# Reading a nanobody interface on a NUDIX domain-containing protein

A tyrosine on a loop of the target, a NUDIX domain-containing protein from Alkalicoccobacillus, touched all three binding loops (CDRs) of the starting nanobody. A proline lay beside it, and elsewhere the site offered arginines, a run of glycines and several acidic residues.

Target sequence: MSSSFRVRAGAFIIQDDAILLIKYQDESGFHYNLPGGGIHFEESLDEALKRELKEEASVDVIVGGLAFVYEYLPHLNESRYGDCPSLQFIFKCRIMDDQKPELPANPDPYQIGVVWMPLCQLSQIKLYPNLSTHLIIHAKTPKYIPYIKEQDIQ

Starting nanobody: DVQLVESGGGLVQAGGSLRLSCAASGFTFSSYIMYWGRQAPGKGREWVSGVGPKSSFIAYASSVKGRFTISRDNAKNTLYLQMNNLKPEDTALYYCARAYGPYSSLSDLYWGQGTQVTVSS

Modelled complex:
């Protein structure tokens, strides 16, 4: 029986004071996520981000520095984001070669858009996890937390 | 704690039908989006169909639309997939999956153990 623990990666992409988000619709209405998702077996965090951005937004990205880590604990927030605890590592990313984000040919079944959301509107949307305040603060006063890859140790 | 147990797979001739079932336990079944996924030999796992908690917002992959029908019975905590007009390319291990939370990213699903479907030509 496997453990119910997840490691997830998220992308923090800003252009022209707007952040890239994935738009969903389900029976409860609209909501938005940062691009990203859970890591796969034998996948690094930056490999997961590159895969997820291609799958969700049809873009190639360069993964930059770690912006912050979010720890989700279901027992502390009434399981708002499900019953599985997780650590989400959020990296600043940049879209390669002026590619335009767009809905992929085979989107997740409830994904209805890929959008640039102005930072000034982040507090007015349903963002899961609700990181709006932290994203706005990081955009204005970045704090870089080092991420050391195995291949950088020689 | 979360358990998803698939059944109903088997060997069938092309053009035939199968009905898959998924018995769910260890969570409030009626609160979650449920999915079917599949994995053919030598390929990655792909989504097949999804259904919302109230049996609405039903979605199908283009390769199965019109042939497969997803449904759920919340009183029995059971998810179903009716597969009609089966083709050899439908041969795969079929998985029941539950959404991780209120969002529907396929990368964050809880997966069952799977049931084998083999379609002979």
């Amino acid at each position: 029986m496997s453990s119910s623990f997840r490691v997830r990666a998220g992308a923090f992409i800003i252009q022209d004071d707007a952040i890239l988000l994935i738009k969903y619709q389900d029976e409860s209405g609209f909501h938005y996520n940062l691009p990203g998702g859970g890591i796969h077996f034998e996948e690094s965090l930056d490999e997961a981000l590159k895969r997820e951005l291609k799958e969700e937004a049809s873009v190639d990205v360069i993964v930059g520095g770690l912006a912050f880590v979010y720890e989700y604990l279901p027992h502390l927030n009434e399981s708002r984001y499900g019953d599985c605890p997780s650590l989400q590592f959020i990296f600043k990313c940049r879209i390669m070669d002026d590619q335009k984000p767009e809905l992929p040919a085979n989107p997740d079944p409830y994904q209805i858009g890929v959008v640039w959301m102005p930072l000034c509107q982040l507090s007015q949307i349903k963002l899961y996890p609700n990181l709006s305040t932290h994203l706005i603060i990081h955009a204005k006063t970045p704090k870089y937390i080092p991420y050391i890859k195995e291949q950088d140790i020689q | 704690d979360v358990q998803l147990v698939e059944s109903g797979g088997g060997l069938v001739q092309a053009g035939g039908s199968l009905r898959l079932s998924c018995a769910a336990s260890g969570f409030t079944f009626s609160s979650y989006i449920m999915y079917w996924g599949r994995q053919a030999p030598g390929k990655g796992r792909e989504w097949v169909s999804g259904v919302g908690p109230k049996s609405s917002f039903i979605a199908y992959a283009s390769s199965v639309k019109g042939r497969f029908t997803i449904s759920r019975d919340n009183a029995k905590n059971t998810l179903y997939l009716q597969m009609n007009n089966l083709k050899p390319e439908d041969t795969a291990l079929y998985y029941c999956a539950r959404a991780y939370g209120p969002y529907s990213s396929l990368s964050d699903l809880y997966w069952g153990q799977g049931t084998q479907v083999t379609v002979s030509s």

All structures here were modelled, so every effect on binding is a prediction rather than a measurement. Each variant was compared with the template, meaning the best design up to that point. Numbering is sequential along each chain and follows no antibody scheme.

## CDR3 and the target's arginines

The first swap, S105K, replaced a CDR3 serine that only grazed the target's Tyr24, Glu56 and Asp108. The prediction marked it as probably a neutral change. The lysine formed a salt bridge with target Glu56, lay against Tyr24 and Asn33, and hydrogen-bonded to the backbone of Leu34 and Gly36. Its charge also came close to target Arg8, and that repulsion may have cancelled the gains.

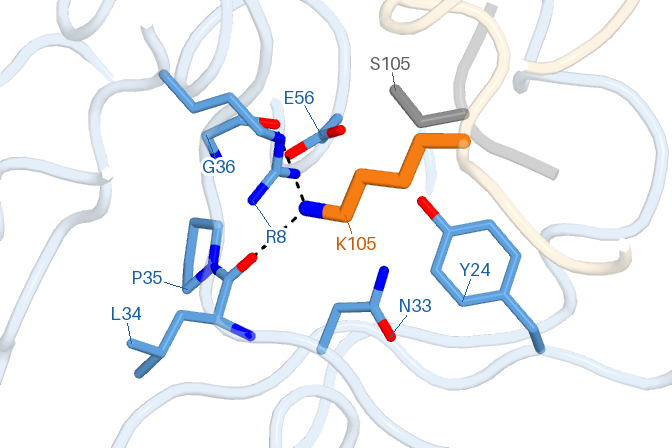
S105K near target Arg8, Tyr24 and Glu56, with the old side chain in gray, the new one in orange and target residues in blue. Dashes in these pictures mark polar contacts in a single prediction; the description keeps to bonds found in a majority of the models.

Y103S removed a CDR3 tyrosine that hydrogen-bonded to target Arg8 and rested against Arg8 and Asn33. The swap was predicted to make binding stronger, and this variant became the template. The serine hardly reached the target, but binder Ser107 gained a hydrogen bond to the backbone of target Gly38, and binder Asp108 settled against target Gly37. Losing the ring may have let the loop sit closer to those glycines.

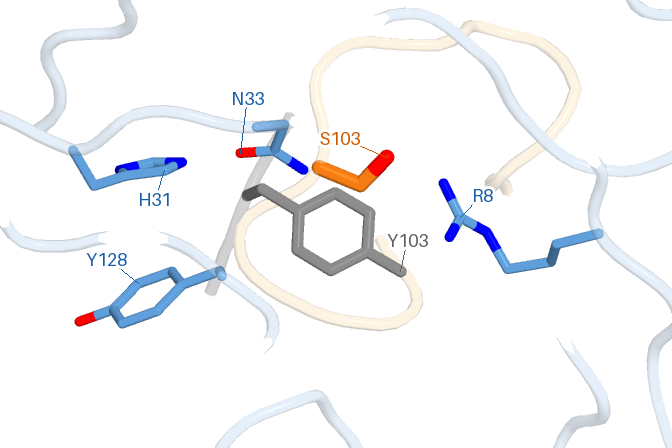
Y103S with target Arg8, His31 and Asn33.

D108W replaced the binder's Asp108, which formed salt bridges with target Arg6 and Arg8, touched Gly37 and hydrogen-bonded to the Gly38 backbone. When binding was evaluated in the model, the swap hurt it. Tryptophan merely brushed target Arg6, and neighbouring binder Ser107 lost its hydrogen bonds. New contacts elsewhere with target Asp26 and Tyr110 apparently could not repay the lost charge pairing.

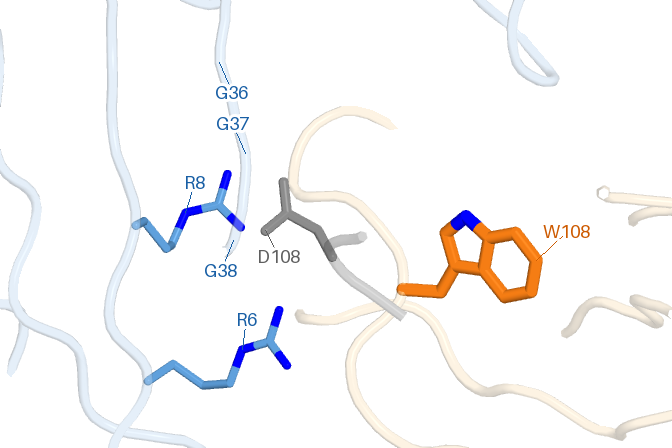
D108W with target Arg6, Arg8 and Gly38.

S107L changed that neighbouring serine, which hydrogen-bonded to the target's Glu52 and Gly38 backbone. The model's output was impaired binding to the target. Leucine reached target His40, but the hydrogen bonds disappeared and binder Asp108 came away from target Gly37. A small hydroxyl group probably suited this polar spot better than a branched hydrocarbon.

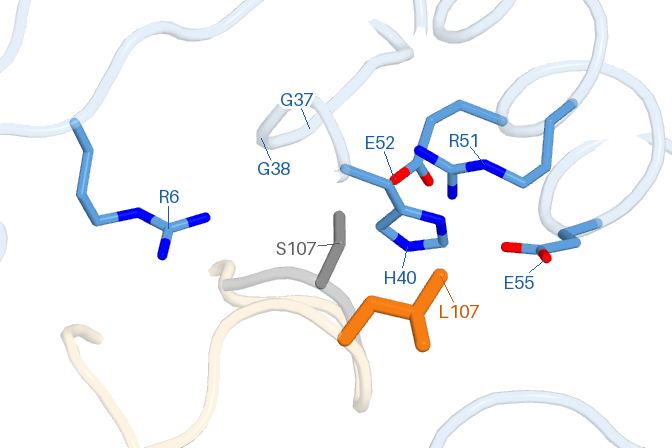
S107L with target Gly38, His40 and Glu52.

L109E put an acid in place of a CDR3 leucine that had no lasting contact with the target. This variant was predicted to be a far worse binder. The glutamate only skimmed target Arg6, while binder Tyr35, Pro102 and Ser107 lost contacts with target Pro109, Tyr81 and Gly38, respectively. Such scattered losses suggested that a hydrophobic residue here helped hold the loop in shape.

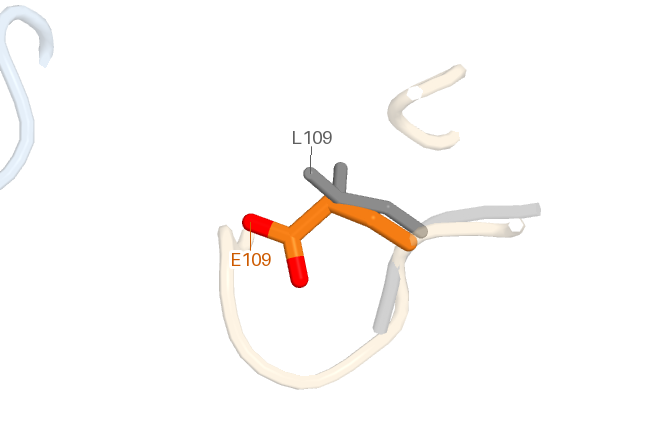
L109E, with no target residue close enough to be drawn.

## The target's tyrosine loop and the flanks of CDR3

Y35W enlarged a CDR1 tyrosine that lay against target Pro109 and Tyr110. The swap was computed to make binding much weaker. The model could not place this variant on the target reliably, so its contacts offered no explanation. Crowding by the larger ring remained only a possibility.

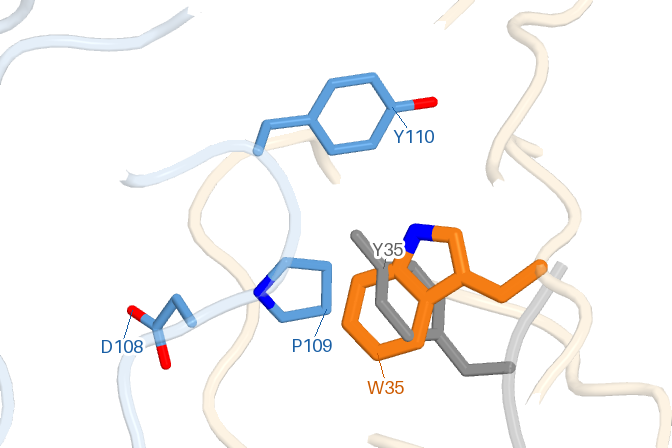
Y35W with target Asp108, Pro109 and Tyr110.

L109D exchanged the binder's Leu109, still without a steady target partner, for aspartate. On evaluation, the swap hurt predicted binding severely. No trustworthy arrangement of the complex emerged, but the result matched that of glutamate, suggesting that this position tolerated negative charge poorly.

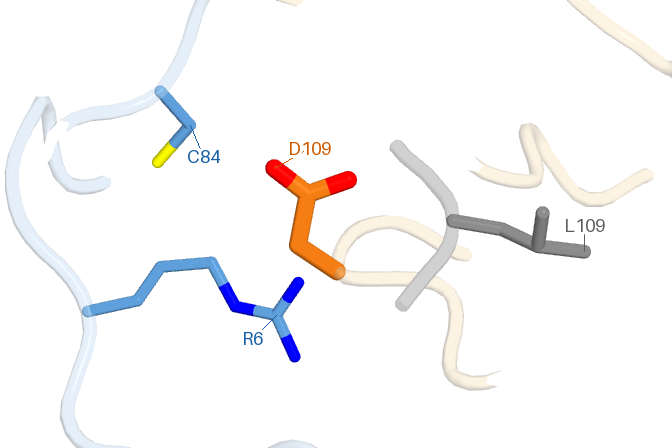
L109D with target Arg6 and Cys84.

The next variant combined A59W in CDR2 with P102H in CDR3. The alanine had touched target Pro109, while the proline had rested on target Tyr81 and Tyr128 and bonded through its backbone to His31. For the pair, the model returned impaired binding. The tryptophan covered target Pro109 and Tyr110, and the histidine kept the tyrosine contacts but traded the His31 bond for one to the backbone of target Arg80. The contacts did not clearly explain the decline, and neither swap could be blamed alone.

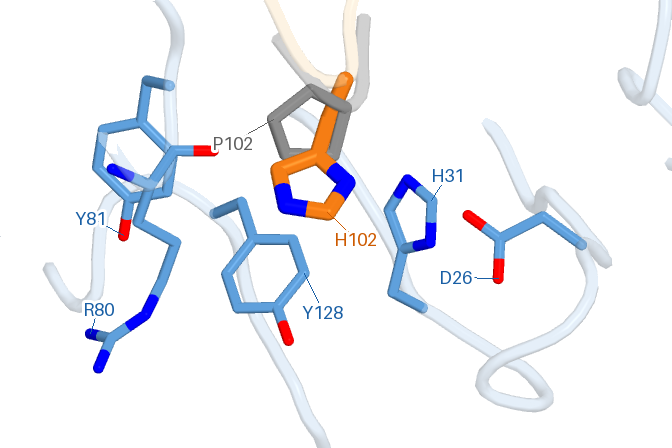
P102H with target His31, Arg80, Tyr81 and Tyr128.

F57W replaced a CDR2 phenylalanine nestled against target Gln25, Asp26, Glu27 and Tyr110. The prediction labelled this probably a much worse binder. Tryptophan kept touching target Glu27 and Tyr110 and reached Pro109, but binder positions 50, 51 and 57 lost their backbone hydrogen bonds to Tyr110, and binder Tyr35 lost its contact with that ring. The extra bulk likely disturbed the whole pocket around the target's tyrosine.

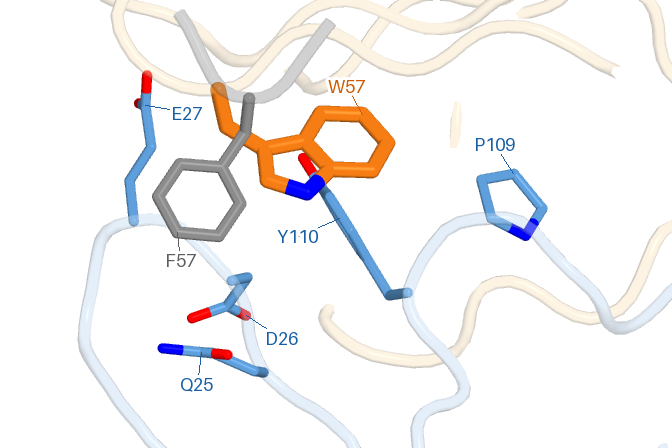
F57W with target Gln25, Asp26, Glu27, Pro109 and Tyr110.

D108Q put a neutral amide in place of the CDR3 aspartate paired with target Arg6 and Arg8. It was predicted to make binding far weaker. Glutamine still lay against target Arg6, Gly37 and Gly38, but without the salt bridges or the backbone hydrogen bond. Together with the tryptophan result, this pointed to a need for the negative charge itself.

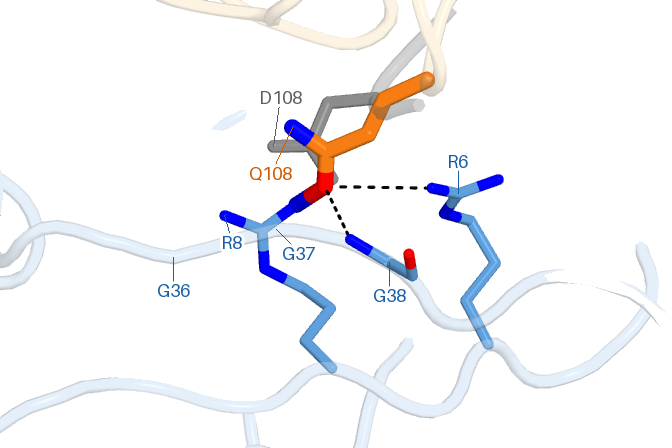
D108Q with target Arg6, Arg8, Gly37 and Gly38.

I58P changed a CDR2 isoleucine that made no consistent contact with the target. Binding was computed for the swap, which helped it greatly, and the variant became the template. The proline only grazed target Tyr110, yet binder Tyr35 gained packing and a hydrogen bond with target Asp108, and the backbone of binder Trp47 bonded to target Asn106. Proline restricts backbone motion, so it may have favored a CDR2 shape that fitted this target loop.

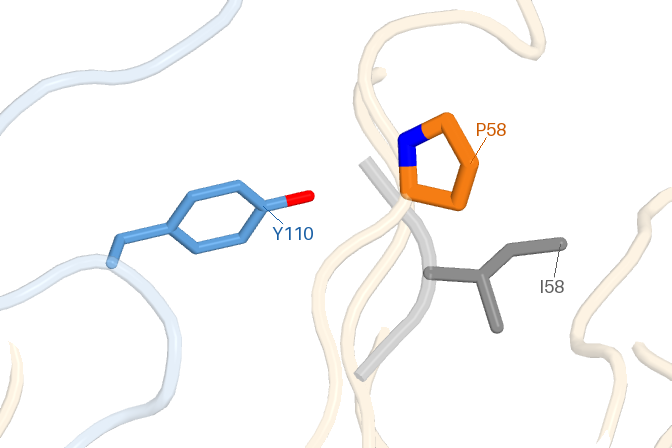
I58P with target Tyr110.

## The middle of CDR3

S105H replaced binder Ser105, which in this template hydrogen-bonded to target Glu52. The model's output was sharply impaired binding. Histidine bonded instead to the target's Glu56 and Gly36 backbone, and the contacts that binder Tyr35 and Trp47 had just gained were lost. A rigid ring may have been hard to fit where a flexible lysine had earlier been tolerated.

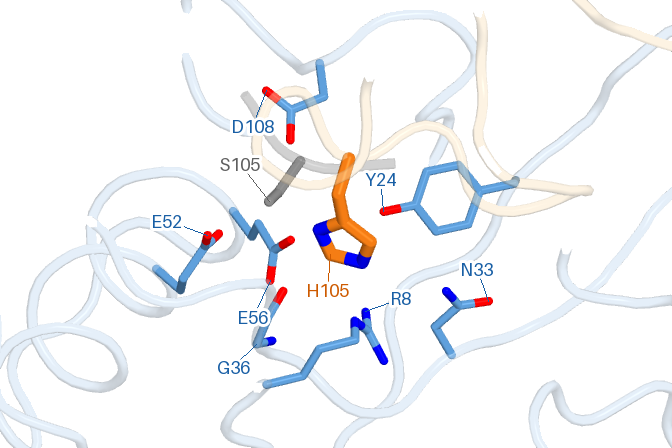
S105H with target Gly36, Glu52 and Glu56.

S104Y enlarged the adjacent binder serine, which lightly touched target Tyr24, Glu56 and Asp108. It was predicted to be roughly neutral, and the template stayed. The tyrosine fitted among target Tyr24, Asp26, His31 and Tyr110, hydrogen-bonding to Asp26 and, through its backbone, to Tyr24. However, binder Tyr35 and Trp47 let go of target Asp108 and Asn106, so gains and losses may have balanced.

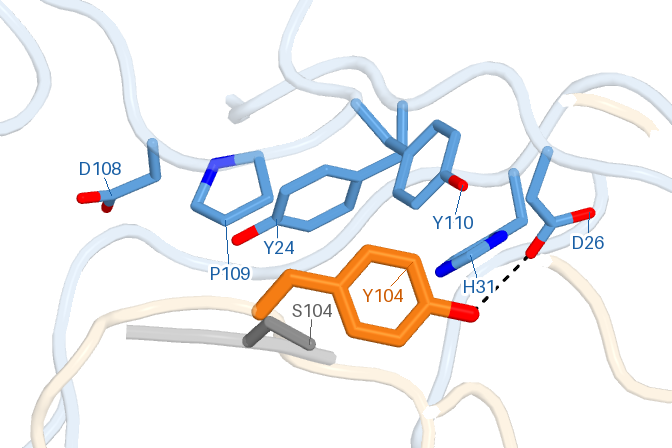
S104Y with target Tyr24, Asp26, His31 and Tyr110.

S105Y put tyrosine in place of the binder serine bonded to target Glu52. In the model, the swap made binding much weaker. The ring leaned on target Arg8 without replacing that bond, and the binder's links to target Asp108 and Asn106 again disappeared. As with histidine, an aromatic side chain seemed a poor fit among these charged residues.

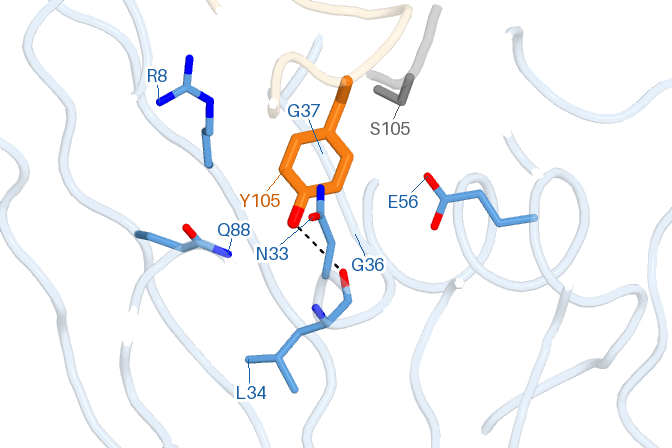
S105Y with target Arg8, Asn33 and Glu56.

Another variant paired S104Y with L109F, replacing a binder serine that skimmed target Tyr24, Glu56 and Asp108 and a leucine with no regular target contact. On evaluation, the pair helped predicted binding, and both swaps entered the template. The tyrosine made the same contacts as it had alone, while the phenylalanine reached target Pro109 and binder Asp108 packed against target Arg8. Since S104Y alone had been neutral, the added hydrophobic ring probably tipped the balance, though L109F was never tested without the tyrosine.

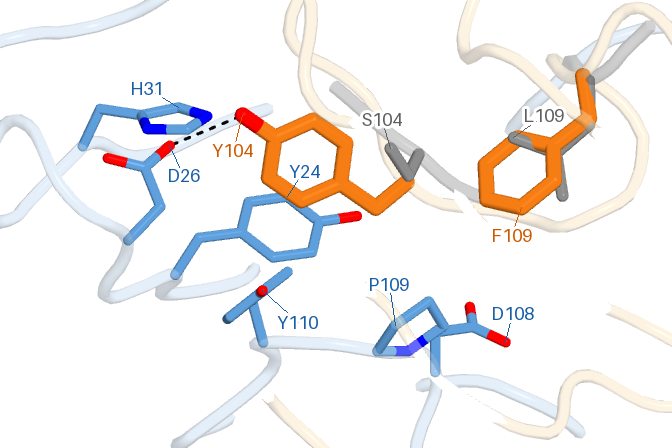
S104Y and L109F with target Tyr24, Asp26, His31, Pro109 and Tyr110.

## Around the target's Asp26, Asp83 and Tyr81

I33R placed a positive charge where a CDR1 isoleucine rested against target Asp26 and Tyr110. The model reported impaired binding to the target. Arginine formed salt bridges with target Asp26 and Glu27 and still touched Tyr110, but binder Pro53 and Lys54 lost their hold on target Glu27. Charged groups must shed water to pair up, and these bridges may not have covered both that cost and the lost CDR2 contacts.

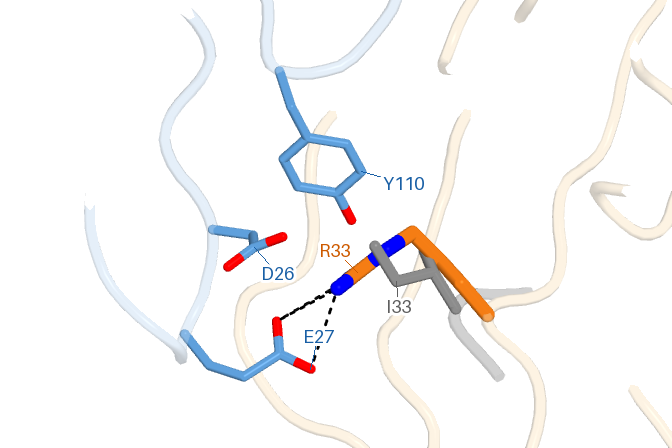
I33R with target Asp26, Glu27 and Tyr110.

R98S removed the arginine at the start of CDR3 that formed a salt bridge with target Asp83. The prediction marked this variant as probably a far worse binder. Serine found no stable partner, and binder Tyr104 lost its backbone bond to target Tyr24. The long, charged side chain had likely anchored this end of the loop.

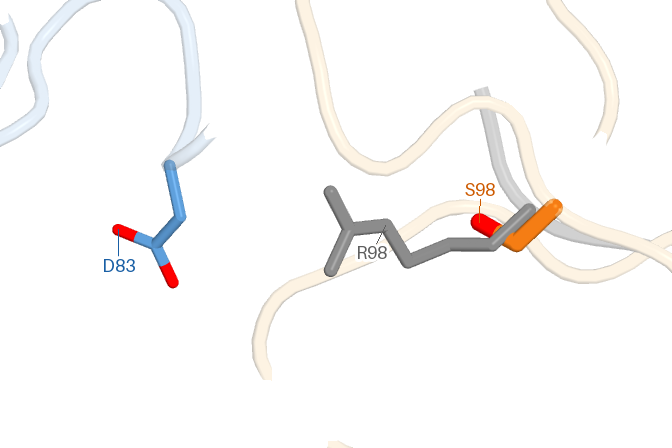
R98S with target Asp83.

P102V replaced the CDR3 proline that lay against target His31, Tyr81 and Tyr128 and bonded through its backbone to His31. The swap left computed binding about the same and was not kept. Valine preserved those contacts and added a backbone hydrogen bond to target Asn33, suggesting that another compact, nonpolar residue could do the same job.

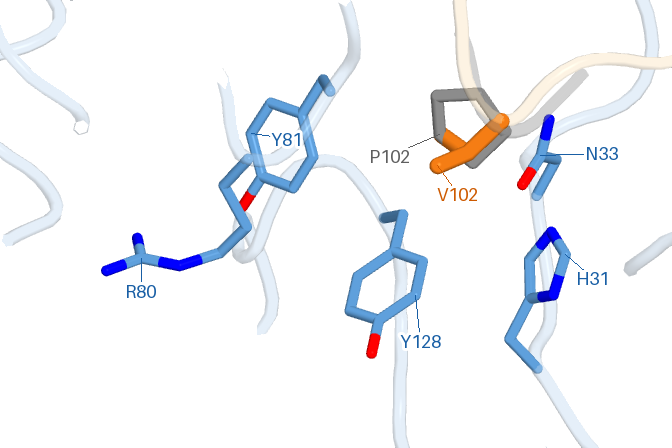
P102V with target His31, Asn33, Tyr81 and Tyr128.

## The whole interface

The best design of the series carried I58P, Y103S, S104Y and L109F. It was predicted to bind far better than the starting nanobody, and its interface was modelled with confidence.

Final nanobody: DVQLVESGGGLVQAGGSLRLSCAASGFTFSSYIMYWGRQAPGKGREWVSGVGPKSSFPAYASSVKGRFTISRDNAKNTLYLQMNNLKPEDTALYYCARAYGPSYSLSDFYWGQGTQVTVSS

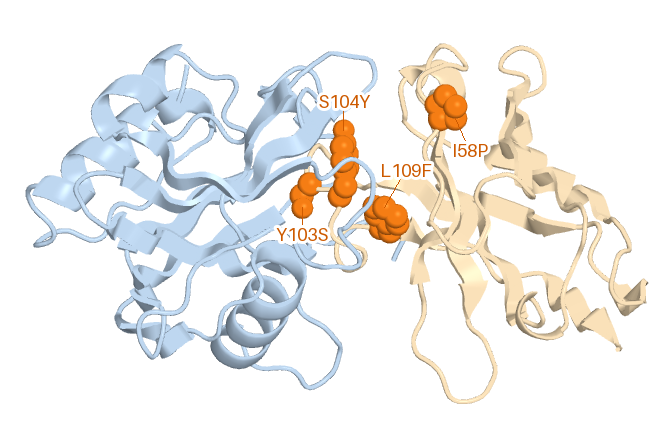
The whole final complex, with the target in pale blue, the binder in pale orange and the side chains that differ from the start as orange spheres.

The predictions favored a binder that enclosed the target's Pro109 and Tyr110 without crowding them. On the binder, that meant Ile33, Tyr35 and Phe57, backbone hydrogen bonds from CDR2, and proline at position 58. They also favored keeping the charged anchors, with binder Asp108 facing target Arg6 and Arg8 and binder Arg98 facing target Asp83.

Along the binder's CDR3, the preferred pattern was proline or valine at 102, small polar serines at 103, 105 and 107, and a hydrophobic residue at 109, best as phenylalanine together with Tyr104. The binder swaps that the predictions argued against were tryptophan at 35 or 57, arginine at 33, rings at 105, leucine at 107, acids at 109, and loss of the charge at 98 or 108.